# Reading the interface between PqqD and a minibinder

The surface this binder covers is a stretch of beta strands, flanked by loops and a largely hydrophobic patch of helices. It belongs to pyrroloquinoline quinone biosynthesis protein PqqD, from Micrococcales. Every verdict on binding here comes from a prediction, and the structures too are computed rather than measured.

Target sequence: MNAAYRPGPDTGVTVSDDGLSVYVARLPGGPLVVLDGAAALIWVEATTGPATGWVSRVADAVGQAEDAIAADVTAFVADLRARELLQPLAQDESARGTEPA

Starting binder, 85 residues: SEKELEKIRKELEKSPESAEEVMEQLKKAYEVVKAKKEEREREAGPPTLGGLPFFVNEFPIKPGATSPKEIVESVLEEMEEFAKQ

The binder's second helix lies across target T14, Y23 and L32. Its single strand pairs with the backbone of target L32, V34 and D36, while the preceding loop reaches target A38 and V62. Each candidate is built on and compared with the reference, the best design so far, and mutations carry forward only when they improve on it.

## The paired strand and its neighboring helix

What does F55N do in the binder's strand?

Result: Predicted binding is about the same. Asparagine keeps the backbone hydrogen bond with target D36 and replaces the ring's packing with a further hydrogen bond, apparently an even trade.

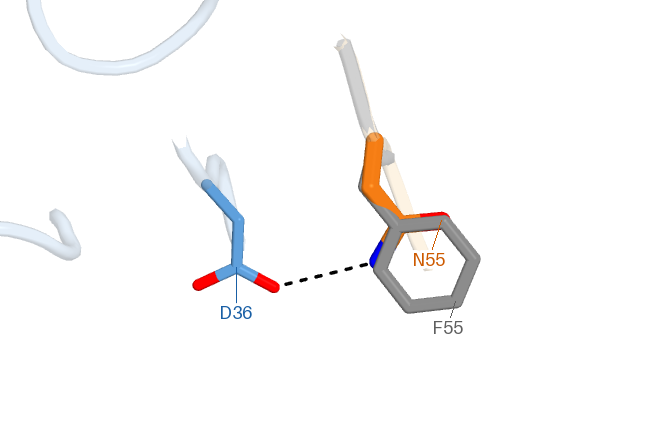
F55N beside target D36, with the old side chain in gray, the new one in orange and the target in blue. Each close-up shows one of several predicted models, with close polar atoms joined by dashes; a bond that most other predictions lack is treated as absent in the text.

How does K34N+E58L, spanning the second helix and the strand, fare?

Result: Expected affinity holds steady. The binder gives up salt bridges to target D36 and R83. Its N34 finds no lasting partner, while L58 rests against target V33. Neither bridge seems indispensable, though the new hydrophobic contact may compensate.

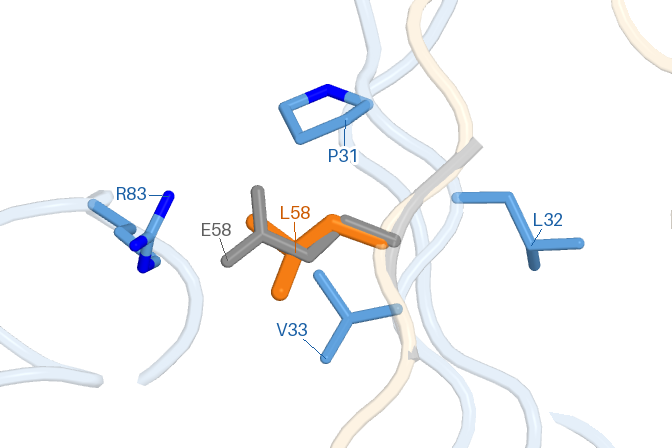
E58L with target P31, L32, V33 and R83.

What happens when N57F puts an aromatic ring on the strand?

Result: The mutation is expected to reduce affinity. Both residues make the same backbone hydrogen bond with target V34, and the ring gains no contact. The contacts alone do not explain the decline.

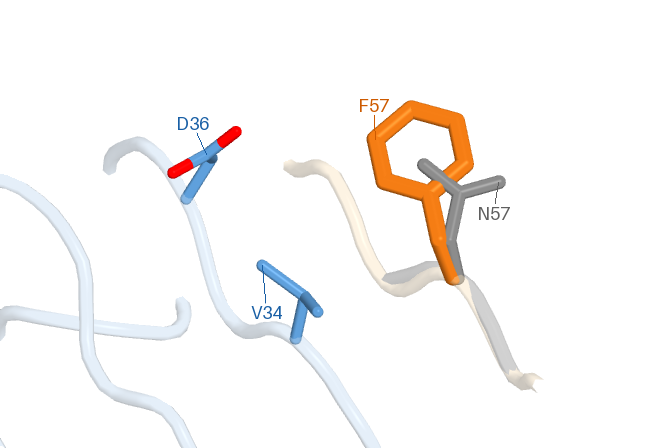
N57F near target V34 and D36.

Does L26V+K27M change the second helix's hold?

Result: The prediction is level with the reference. The smaller valine still reaches target L32. Methionine lies against target T14 and Y23, as lysine did, and adds S16, suggesting that binder position 27 contributes through its long side chain more than its charge.

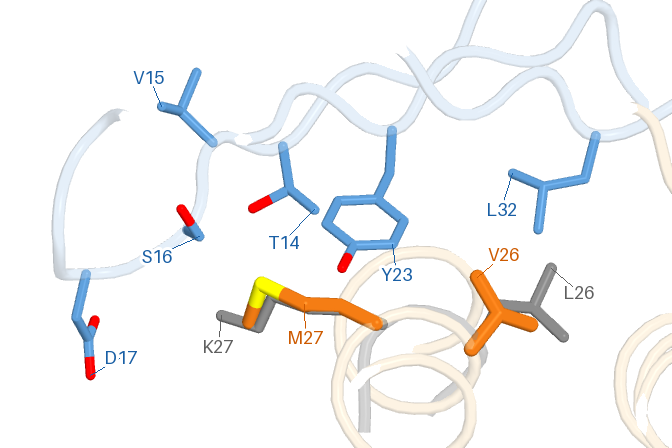
L26V+K27M among target T14, S16, Y23 and L32.

What follows from shortening acidic side chains on the helix and strand with E31D+E58D?

Result: The modelled interface deteriorates sharply. Binder D58 retains the salt bridge to target R83, and D31 hydrogen bonds to target Y23, which glutamate only grazed. However, binder M23 loses contact with target G12 and V24. The shorter side chains may shift the helix as they reach for partners, but neither mutation can be blamed alone.

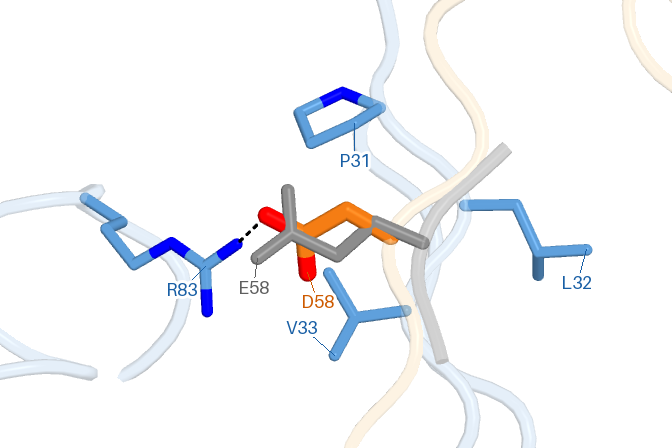
E58D with target P31, L32, V33 and R83.

How does the strand respond to a more polar ring, F55H?

Result: Little changes in predicted affinity. Histidine loses phenylalanine's packing against target D36 but keeps the backbone hydrogen bond, and binder Y30 now leans on that aspartate. As with F55N, the phenyl ring appears dispensable.

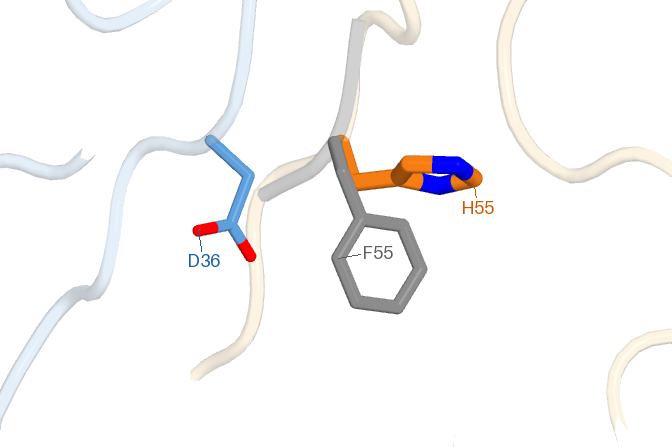
F55H beside target D36.

What does extra bulk from A19I do on the second helix?

Result: This candidate ties with the reference in the prediction. Isoleucine settles against target L27, which alanine hardly reached, and binder T66 meets target P28. More contact with this loop seems to count for little.

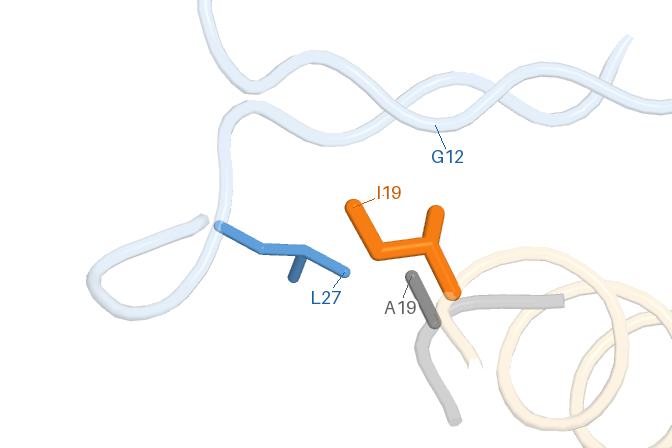
A19I near target G12 and L27.

Where does K37V+F55A, on the second helix and the strand, place?

Result: It comes out ahead in the prediction and becomes the reference. Binder position 37 has no lasting target contact before or after. A55 keeps the backbone bond to target D36 without the ring's packing, and binder V75 loses contact with target L32. These changes offer no clear explanation, and neither mutation is tested alone.

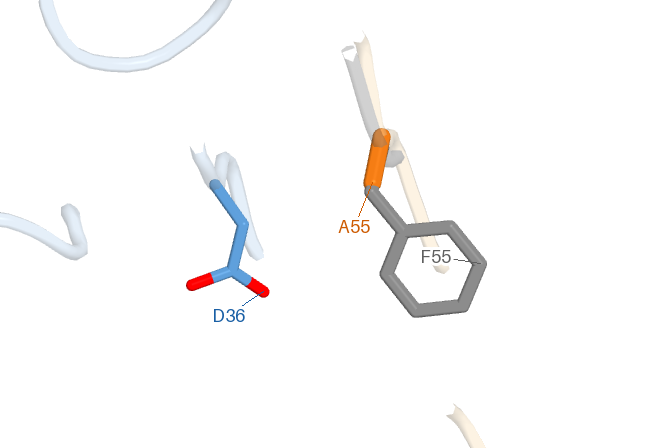
F55A beside target D36.

## The loop facing the target's helices

What comes of placing a large ring in the binder's loop with L52W?

Result: Binding is predicted to match the new reference. Tryptophan covers target A38, A61 and V62, much the same patch that leucine occupies. The site seems to accept a larger hydrophobic group without rewarding it.

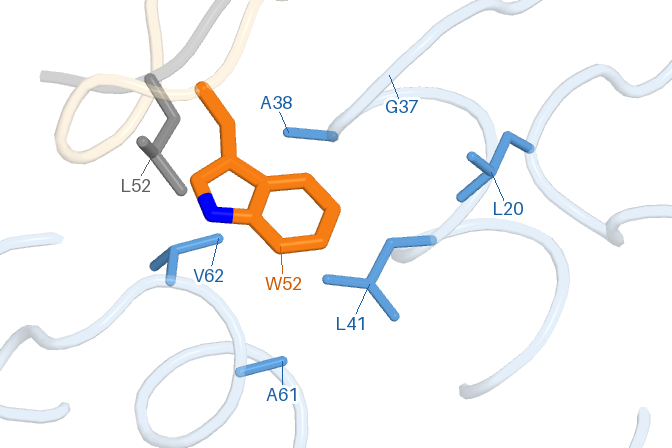
L52W among target A38, L41, A61 and V62.

Does exchanging the loop's proline through P53Q matter?

Result: Expected affinity is essentially unchanged. Either residue hydrogen bonds to target A38 backbone to backbone, which probably explains why the side chain can vary.

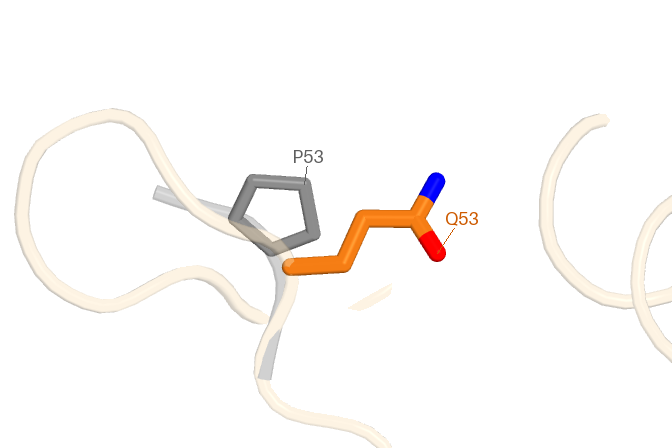
P53Q, with no target residue close enough to be drawn.

And what about giving the loop a new side chain with G50N?

Result: The modelled interface is about as good as before. Glycine only skims target V62 and Q64, whereas asparagine hydrogen bonds to the backbone of target A68. Losses elsewhere may cancel this: binder L49 leaves target A38 and I69, and binder Y30 loses its hydrogen bond to target D36.

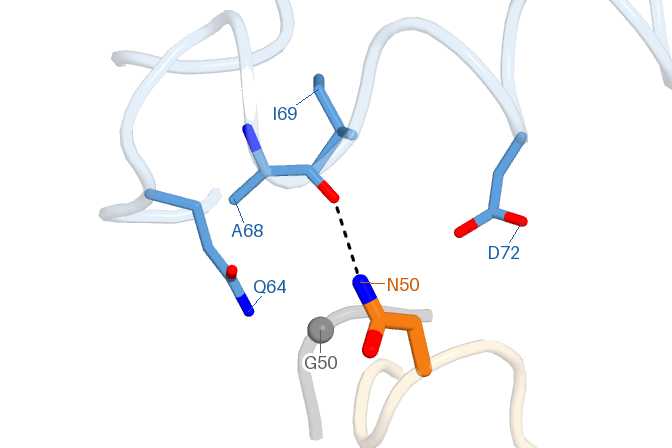
G50N with target Q64, A68, I69 and D72, the old binder laid onto the new pose.

## The target's sheet and the binder's helices

What is the effect of K34R, which keeps a positive charge on the second helix?

Result: It is predicted to boost binding and joins the reference. In the preceding reference, lysine only brushes target S21 and D36. Arginine forms a salt bridge with target D36 and hydrogen bonds to S21 and Y23, plausibly because its broad guanidinium group can serve several partners at once. Binder E31 also gains a hydrogen bond to target Y23, while binder Y30 loses its own to D36.

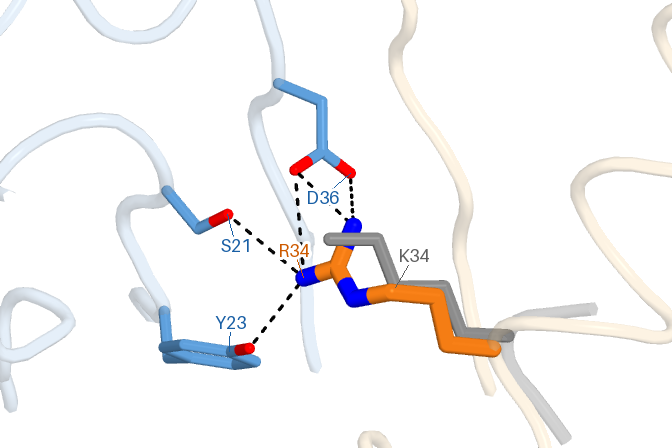
K34R with target S21, Y23 and D36.

How does a longer hydrophobic side chain on the strand, V56L, compare?

Result: The prediction hardly moves. Leucine keeps valine's contacts with target L35 and F76 and extends to V33 and R83. Binder F54 gains target I42, but binder L52 lifts away from target A38 and V62, so packing may simply be redistributed.

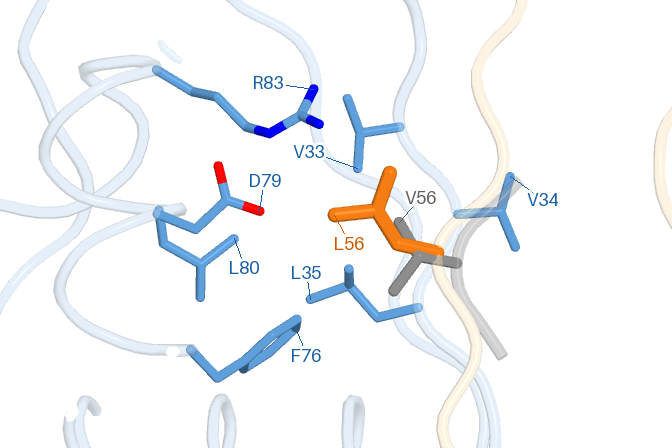
V56L among target V33, L35, F76 and R83.

What do the amides of M23Q+T66N do in the second helix and the loop after the strand?

Result: This candidate is expected to be a much weaker binder. Methionine spreads over target G12, V13, T14, Y23, V24 and A25. Glutamine retains only G12, hydrogen bonding to its backbone. Binder position 66 stays at the fringe of target P28, so the polar group at binder position 23 is the likelier cause, though it is not isolated.

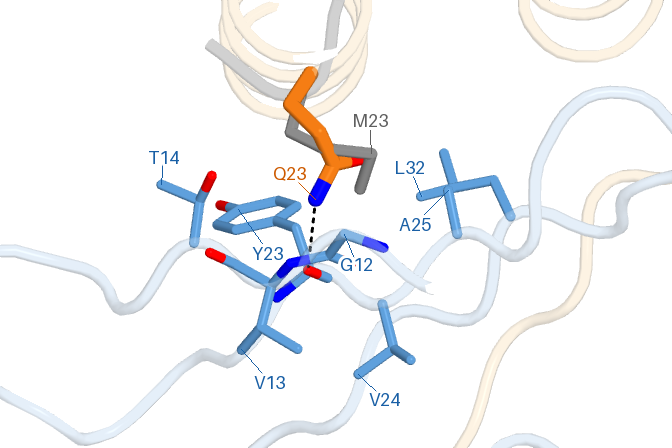
M23Q facing target G12, V13, T14, Y23, V24 and A25.

What about valines in the second helix and the loop before the strand, M23V+G51V?

Result: Predicted affinity stays close to the reference. Binder V23 keeps target G12, V13, T14 and Y23 but falls short of V24 and A25. Binder V51 turns a glancing contact with target V62 into packing and a backbone hydrogen bond. A smaller hydrophobic residue may suffice in the helix, or the loop may offset a loss there.

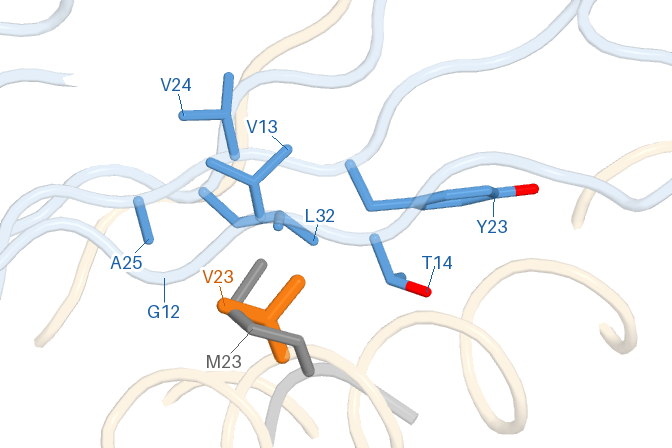
M23V facing target G12, V13, T14, Y23, V24 and A25.

How does E2L+A83L, in the binder's first and third helices, turn out?

Result: The modelled interface improves, and both mutations are kept. Neither position holds a lasting target contact before or after, although binder E58 gains packing against target V33. An indirect effect on the binder's fold is possible, but the contacts do not establish a cause.

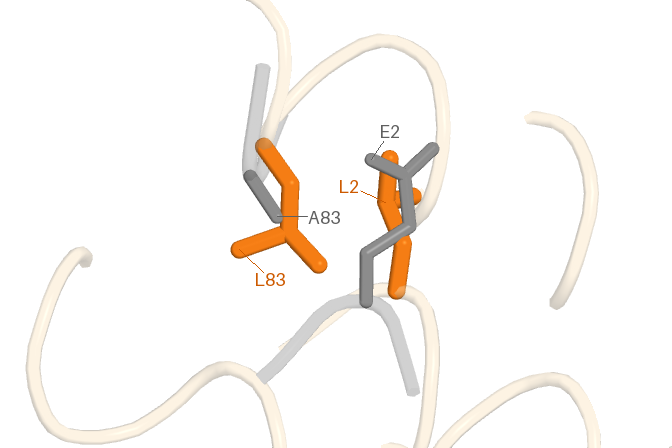
E2L+A83L, with no target residue close enough to be drawn.

## The interface as a whole

The best design carries E2L+K34R+K37V+F55A+A83L. Its modelled interface is confident, and it is expected to be a far stronger binder than the start.

Final sequence: SLKELEKIRKELEKSPESAEEVMEQLKKAYEVVRAKVEEREREAGPPTLGGLPFAVNEFPIKPGATSPKEIVESVLEEMEEFLKQ

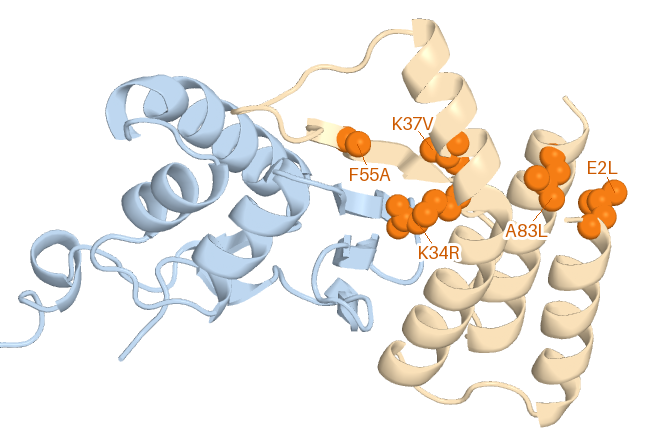
The final complex, with the target in pale blue, the binder in pale orange and side chains that differ from the start as orange spheres.

The predictions favor a binder that pairs with PqqD's backbone, through binder positions 53, 55, 57 and 59, and surrounds that pairing with hydrophobic contacts. Binder F54 and V56 meet target F76, binder L49 and L52 cover the helical patch, and binder Y30 rests on target Y23 and V34. Alanine is enough at binder position 55.

On the second helix, the predictions favor a hydrophobic residue such as methionine at position 23, and arginine at position 34 to engage target S21, Y23 and D36. They disfavor phenylalanine at binder position 57, aspartates at 31 and 58 together, and probably glutamine at 23. Extra bulk at binder positions 19, 52 or 56 is tolerated but brings no predicted gain.